# Mutating a minibinder against ribosomal protein eL31

The target is large ribosomal subunit protein eL31.

Target sequence: MAPAKKGGEKKKGRSAINEVVTREYTINIHKRIHGVGFKKRAPRALKEIRKFAMKEMGTPDVRIDTRLNKAVWAKGIRNVPYRIRVRLSRKRNEDEDSPNKLYTLVTYVPVTTFKGLQTVNVDEN

Starting binder sequence: DLYEEILIFNEENKKLVEKYKNKLKNAKKSDRKRIFDEMLKAQNKSEMKLIDLADKIESDELYELLSKIYREFLDKIIDIQDKY

Predicted structure:
Amino acid sequence: MAPAKKGGEKKKGRSAINEVVTREYTINIHKRIHGVGFKKRAPRALKEIRKFAMKEMGTPDVRIDTRLNKAVWAKGIRNVPYRIRVRLSRKRNEDEDSPNKLYTLVTYVPVTTFKGLQTVNVDEN
Amino acid sequence: DLYEEILIFNEENKKLVEKYKNKLKNAKKSDRKRIFDEMLKAQNKSEMKLIDLADKIESDELYELLSKIYREFLDKIIDIQDKY
């Protein structure tokens, strides 16, 4: 049994990574929608991008930027990019009425090649 | 009726476009960032409805209709973003 492994007294969850942070990732869309019927690829790709962002940034509030959304849909419901370069930015939610203090913005990073691209930290700057 | 749900979804999206066109047309420059943030949140709610609709559809014709409607919606949102 392993409940959430937080250092209770030594660390109270204070970490730069739990606040505002920005990282770039390459998402393998094709791998994530493997086995999905070819007709539903674009909606499923959006769902998988959202799941990826929630997992990597730890926020349930994920907002996909309009141009990223357009890039996924550019060739219709059946034709999605094999890979997509994205920037995940965890930001403070300024709306006090929101149940979530943080949200993640997923933006499109246009690239001409994916070779050599790795996950990089673009934190706050 | 899935066709009817798609038509309702389309009308909701058209209303969103008109709403934010009007808000930005009448807004001070200082309010634009806030309005764009609201618009993005509304667009993302529409995307969630899209995904739910797509899960229900089995007809090629309805998939293509949904795809066309949504792409037109995204284009109009981008046009607003580019204008202001």
């Amino acid at each position: 049994m392993a409940p959430a492994k937080k250092g209770g007294e030594k660390k109270k969850g204070r970490s730069a990574i739990n606040e505002v942070v920005t990282r770039e990732y390459t998402i393998n869309i094709h791998k994530r929608i493997h086995g999905v019927g070819f007709k539903k690829r674009a909606p499923r790709a959006l769902k998988e991008i959202r799941k990826f962002a929630m997992k990597e940034m730890g926020t349930p509030d994920v907002r996909i930027d309009t141009r990223l959304n357009k890039a996924v849909w550019a060739k219709g419901i059946r034709n999605v990019p094999y890979r997509i370069r994205v920037r995940l930015s965890r930001k403070r939610n300024e709306d006090e009425d929101s149940p979530n203090k943080l949200y993640t913005l997923v933006t499109y990073v246009p690239v001409t090649t994916f070779k050599g691209l790795q996950t990089v930290n673009v934190d706050e700057n | 009726d899935l066709y009817e749900e798609i038509l309702i979804f389309n009308e909701e999206n058209k209303k969103l476009v008109e709403k934010y066109k009007n808000k930005l047309k009448n807004a001070k420059k200082s309010d634009r960032k806030r309005i764009f943030d609201e618009m993005l949140k509304a667009q993302n709610k529409s995307e969630m409805k899209l995904i739910d609709l797509a899960d229900k559809i089995e007809s090629d014709e309805l998939y293509e209709l949904l795809s066309k409607i949504y792409r037109e919606f995204l284009d109009k949102i981008i046009d607003i973003q580019d204008k202001y």

All structures and binding outcomes here are computer predictions, not measurements.

## Trial 1: L40F

Q: In the binder's second helix, Leu40 rests against the target's Arg63 and Asp65. What does an aromatic ring do here?

A: Predicted binding is far weaker than for the starting design, which remains the baseline. Phe40 keeps both neighbours and also reaches the target's Ile64 and Leu105. Despite the extra contact, the rigid ring may be too bulky to sit comfortably.

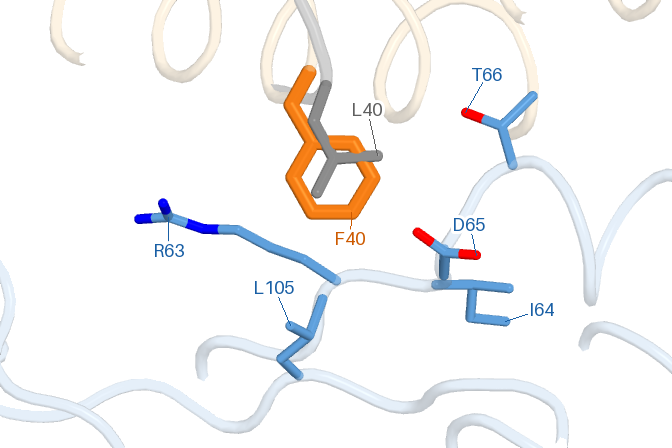
L40F near target Arg63, Ile64, Asp65 and Leu105, with the old side chain gray, the new one orange and target residues blue. Throughout, dashed lines are the polar contacts of just the one model drawn; the text goes by what most predictions agree on, which may be fewer bonds.

## Trial 2: L74K

Q: Leu74, in the binder's third helix, touches the target's Asn69. How does a positively charged lysine compare?

A: It ranks far worse and is dropped. Lys74 hydrogen-bonds to Asn69 and meets the target's Trp73, while binder Arg71 loses contact with that tryptophan. Confining a charge near the target's Lys70 may cost more than the hydrogen bond repays.

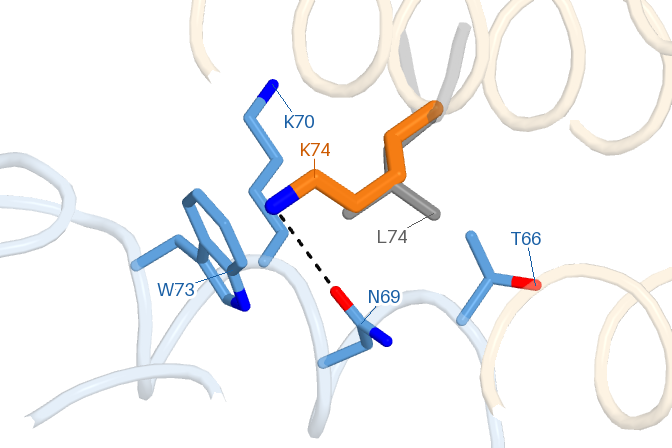
L74K beside target Asn69, Lys70 and Trp73.

## Trial 3: L40A

Q: What if binder Leu40, lying against the target's Arg63 and Asp65, shrinks to alanine?

A: The mutation is expected to reduce affinity, so leucine stays. Ala40 has no lasting target contact, and binder Asn44 loses its hydrogen bond to the backbone of target Ile64. A methyl group seems too short to support this patch.

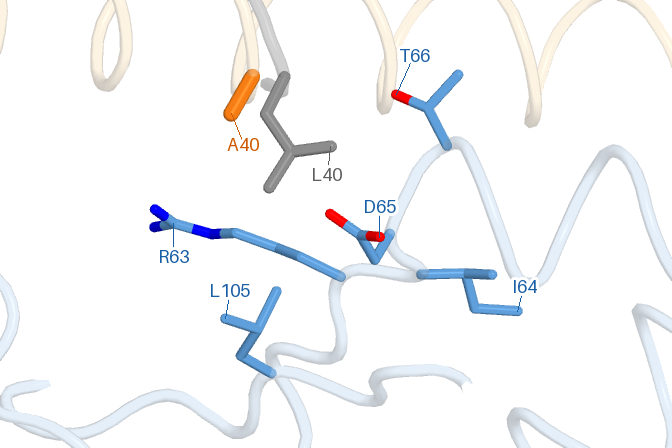
L40A near target Arg63, Ile64 and Asp65.

## Trial 4: I77Y

Q: The binder's Ile77, in the third helix, leans on target Thr66. How does tyrosine fare?

A: The ranking is essentially unchanged, and the baseline stands. Tyr77 only grazes Thr66, which suggests that close packing from this position contributes little.

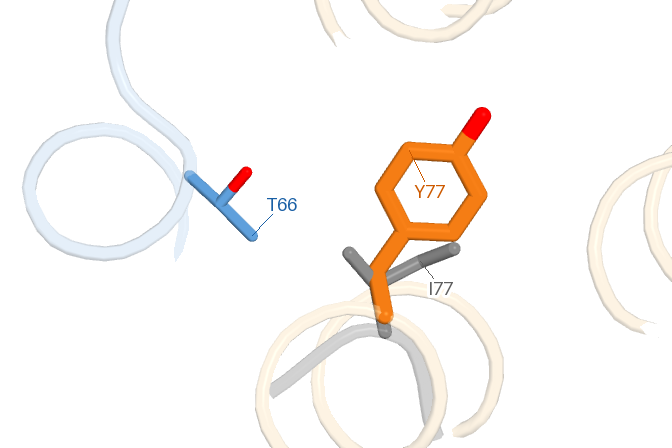
I77Y next to target Thr66.

## Trial 5: Y70F

Q: Binder Tyr70, in the third helix, touches the target's Asn69 and Trp73 and hydrogen-bonds to Asn69. What happens without its hydroxyl?

A: Predicted binding holds steady, and the mutation is not adopted. Phe70 loses Asn69 but stays against Trp73, so the ring probably matters more than the hydrogen bond.

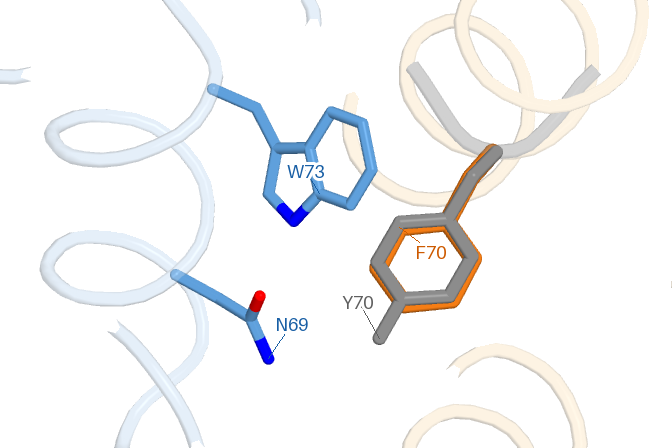
Y70F with target Asn69 and Trp73.

## Trial 6: L50M

Q: Leu50, in the binder's second helix, sits against target Trp73. What comes of swapping it for unbranched methionine?

A: Predicted binding is stronger, and L50M joins the baseline. Met50 touches both Trp73 and the target's Pro43, and binder Tyr63 now meets Pro43 too. Backbone hydrogen bonding to target Lys40 shifts from binder Asp55 to Ala54 and Ile57. The longer, flexible chain likely fills the nonpolar space between proline and tryptophan more fully.

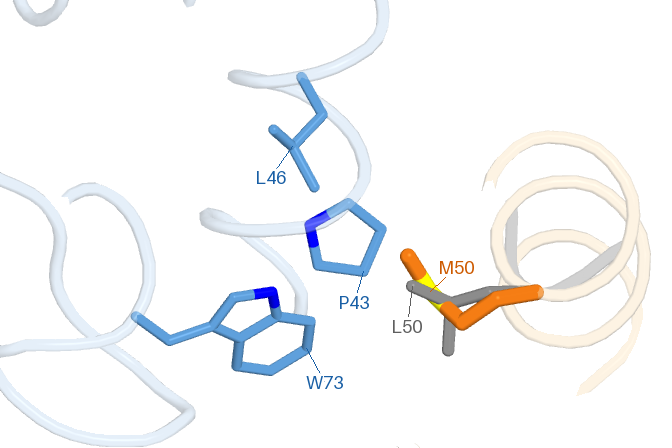
L50M among target Pro43, Leu46 and Trp73.

## Trial 7: L74F

Q: In the baseline carrying L50M, binder Leu74 contacts the target's Asn69 and Lys70. What is the effect of phenylalanine?

A: A large loss of affinity is expected, so Leu74 is retained. Phe74 adds contact with target Trp73, and binder Arg71 gains hydrogen bonds to the target backbone. However, binder Met48 leaves target Arg50, and binder Tyr63 loses its hydrogen bond to the backbone of target Ile77. The ring may nudge the helices out of position. Like lysine, it reaches farther than leucine, hinting that room is limited.

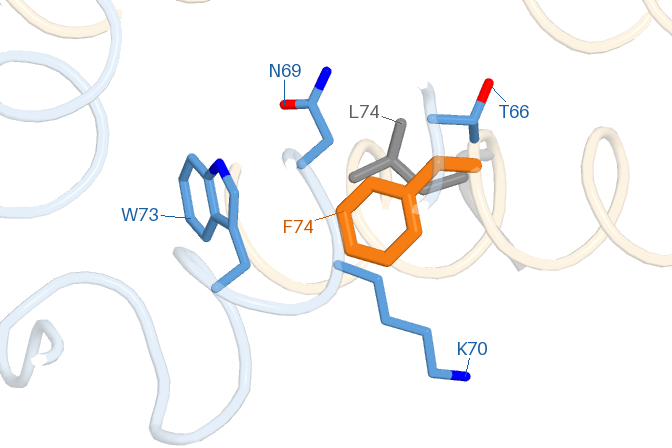
L74F beside target Asn69, Lys70 and Trp73.

## Trial 8: E47M

Q: Glu47, in the binder's second helix, touches target Leu46, forms a salt bridge with Arg50 and hydrogen-bonds to Asn69. How does uncharged methionine compare?

A: It ranks better, making L50M/E47M the baseline. Met47 gives up both polar links and nestles against the target's Leu46 and Ile64. Binder Gln43 gains hydrogen bonds to target Asn69 and the Ile64 backbone, while binder Asn44 loses one to Arg50. This spot probably prefers a nonpolar occupant, since burying a carboxylate means stripping away its water.

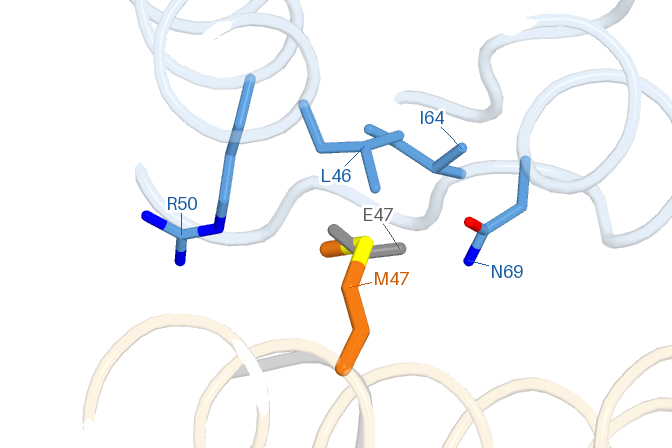
E47M among target Leu46, Arg50, Ile64 and Asn69.

## Trial 9: D55E

Q: Asp55, late in the binder's second helix, pairs with target Lys47. What does lengthening the acid by one carbon do?

A: There is no appreciable change in ranking, and Asp55 stays. Glu55 forms the same salt bridge, presumably because the flexible lysine accommodates either length.

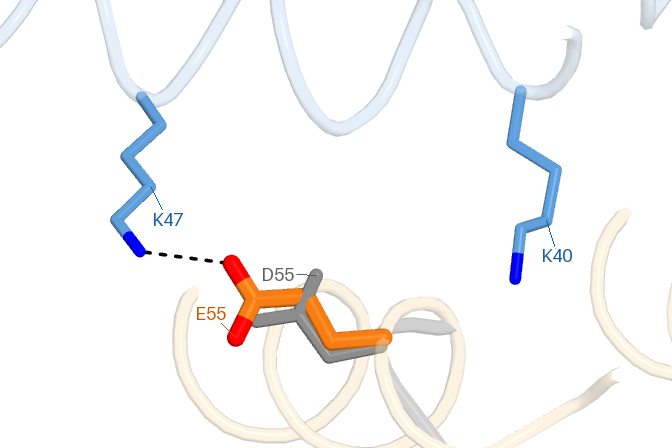
D55E near target Lys40 and Lys47.

## Trial 10: S67A

Q: Ser67, in the binder's third helix, lies against the target's Trp73 and Ile77. What follows from changing it to alanine?

A: The two designs rank alike, so the baseline is kept. Ala67 touches the same pair, suggesting that the hydroxyl adds little.

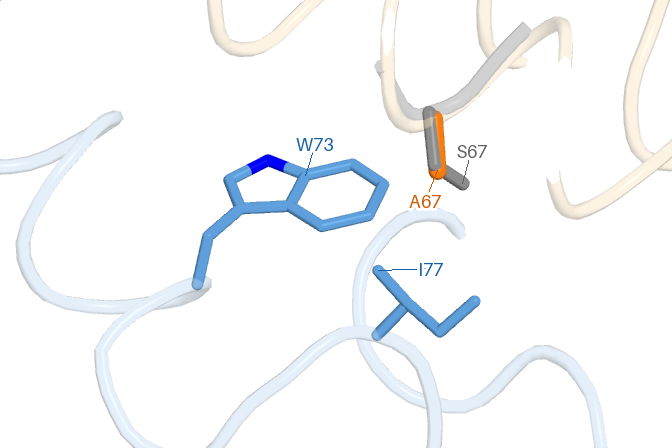
S67A against target Trp73 and Ile77.

## Trial 11: Y70F

Q: With both new methionines in place, binder Tyr70 still touches target Trp73 and hydrogen-bonds to Asn69. How does phenylalanine perform in this setting?

A: Predicted binding is again unchanged, and tyrosine remains. Phe70 touches both residues this time, without the hydrogen bond, further evidence that the hydroxyl is dispensable.

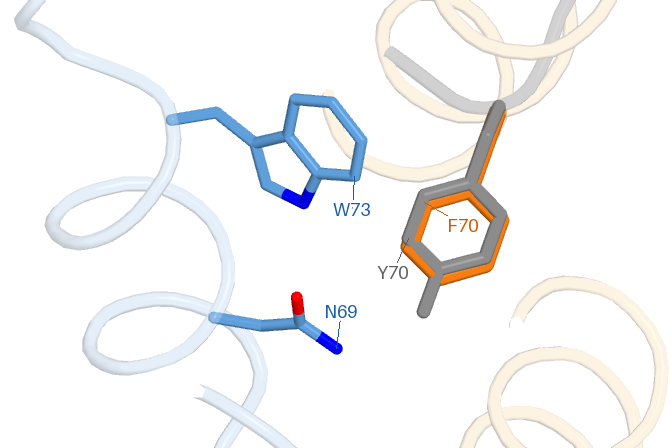
Y70F with target Asn69 and Trp73.

## Trial 12: L40M

Q: Binder Leu40 now contacts only the target's Arg63. What does methionine do in its place?

A: It ranks level with the baseline and is not carried forward. Met40 touches Arg63 and Asp65. Alongside the alanine and phenylalanine results, this points to a preference for a medium-sized, nonaromatic side chain.

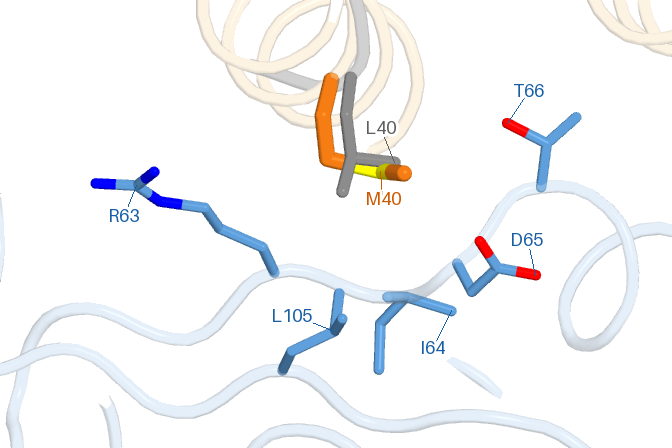
L40M near target Arg63 and Asp65.

## Trial 13: M48L

Q: Met48, in the binder's second helix, lies along target Arg50. How does branched leucine compare?

A: No real shift in affinity is expected, and Met48 stays. Leu48 keeps the contact, so either nonpolar chain seems able to rest against the arginine.

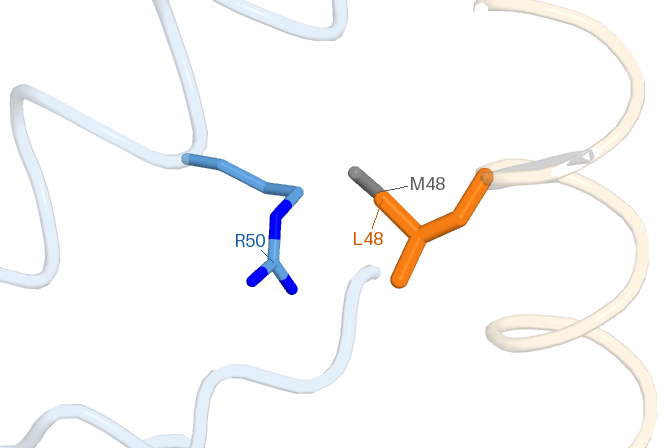
M48L alongside target Arg50.

## Trial 14: E64Q

Q: Glu64, in the binder's third helix, touches target Ile77 and forms a salt bridge with Arg78. What happens when glutamine removes its charge?

A: The ranking hardly moves, leaving the baseline as it is. Gln64 loses the salt bridge but stays against Ile77, implying that the charge pair is worth little.

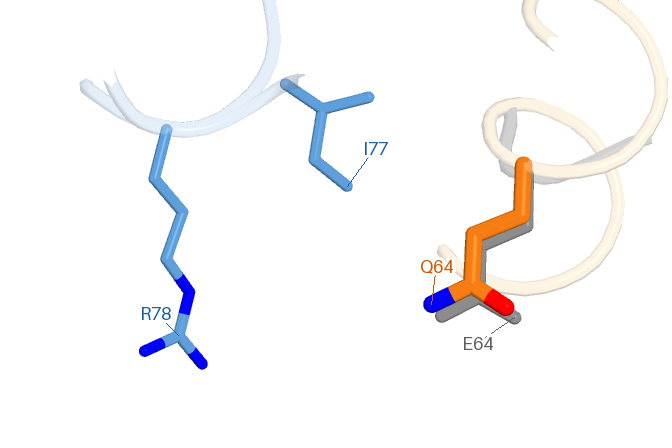
E64Q beside target Ile77 and Arg78.

## Trial 15: E64Y

Q: What if tyrosine replaces binder Glu64, with its Ile77 contact and Arg78 salt bridge on the target?

A: Predicted binding is comparable, and glutamate is kept. Tyr64 also touches Ile77 without a salt bridge, so the position apparently has room for a ring.

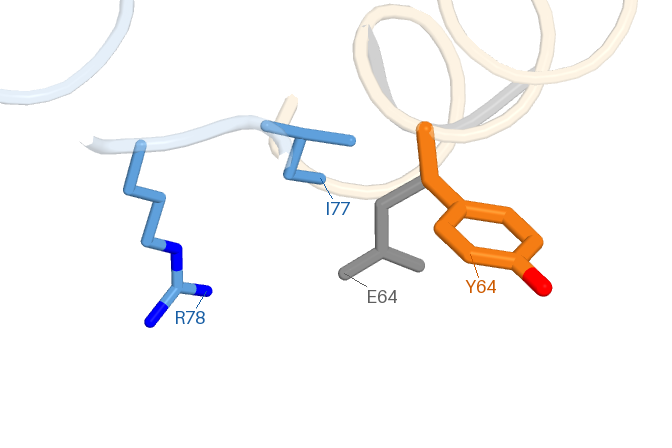
E64Y beside target Ile77 and Arg78.

## Trial 16: I57V

Q: Ile57, in the loop between the binder's second and third helices, hydrogen-bonds to target Lys40 through its backbone. How does the smaller valine fare?

A: It ranks neither better nor worse, and Ile57 remains. Val57 makes the same bond, which plausibly depends little on the side chain.

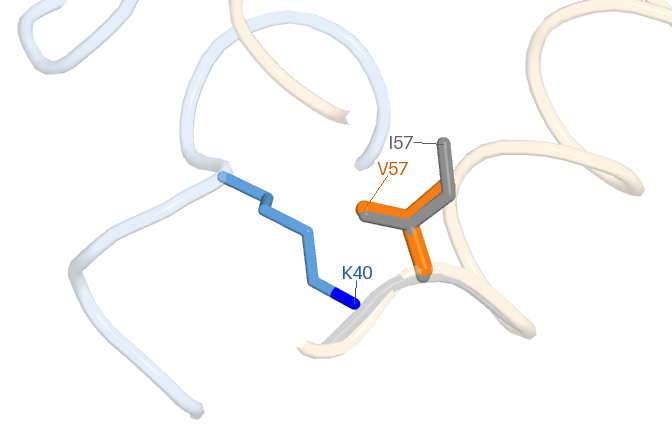
I57V near target Lys40.

## Trial 17: E64D

Q: Binder Glu64 reaches both Ile77 and Arg78 on the target. What does the shorter aspartate do?

A: Predicted binding is weaker, and the mutation is set aside. Asp64 keeps the salt bridge, but both it and binder Arg71 lose touch with Ile77. Since glutamine and tyrosine preserve that contact at no cost, reach seems more important than charge. Aspartate's lower helix propensity may also contribute.

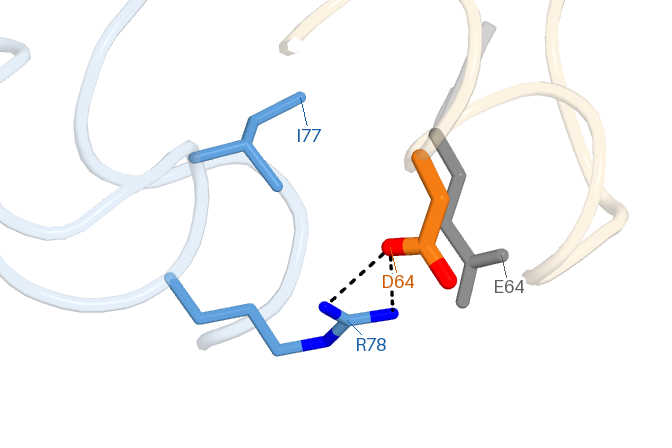
E64D beside target Ile77 and Arg78.

## What does eL31 want from a binder?

The best design carries E47M/L50M and ranks far better than the start, with a confidently predicted interface.

Final binder sequence: DLYEEILIFNEENKKLVEKYKNKLKNAKKSDRKRIFDEMLKAQNKSMMKMIDLADKIESDELYELLSKIYREFLDKIIDIQDKY

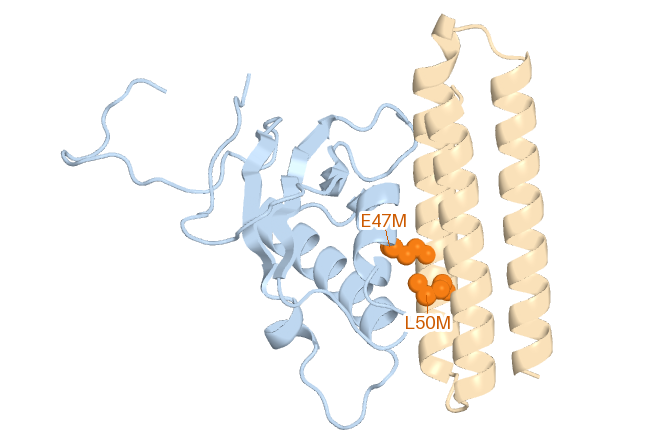
The final complex, with the target pale blue, the binder pale orange and side chains that differ from the start as orange spheres.

The predictions favor nonpolar packing from the binder's second helix: methionine at position 47 against the target's Leu46 and Ile64, and at 50 against Pro43 and Trp73. Binder position 40 suits leucine or methionine beside target Arg63, and 48 accepts either. In the third helix, they favor leucine at 74, an aromatic ring at 70 against target Trp73, and enough length at 64 to reach target Ile77. Binder position 67 takes serine or alanine.

Binder Gln43 and Asn44 hydrogen-bond to the target's Ile64 backbone, while binder Asp55, Asp60, Asp75 and Asp82 pair with target Lys47, Lys39, Lys70 and Arg67, respectively. No trial removes these polar groups, so their value is untested, and the salt bridges from binder positions 47 and 64 can be lost without a predicted penalty.

The predictions argue against phenylalanine at binder positions 40 and 74, lysine at 74, and side chains as short as alanine at 40 or aspartate at 64. Additional contacts appear to help only when the side chain fits the space available.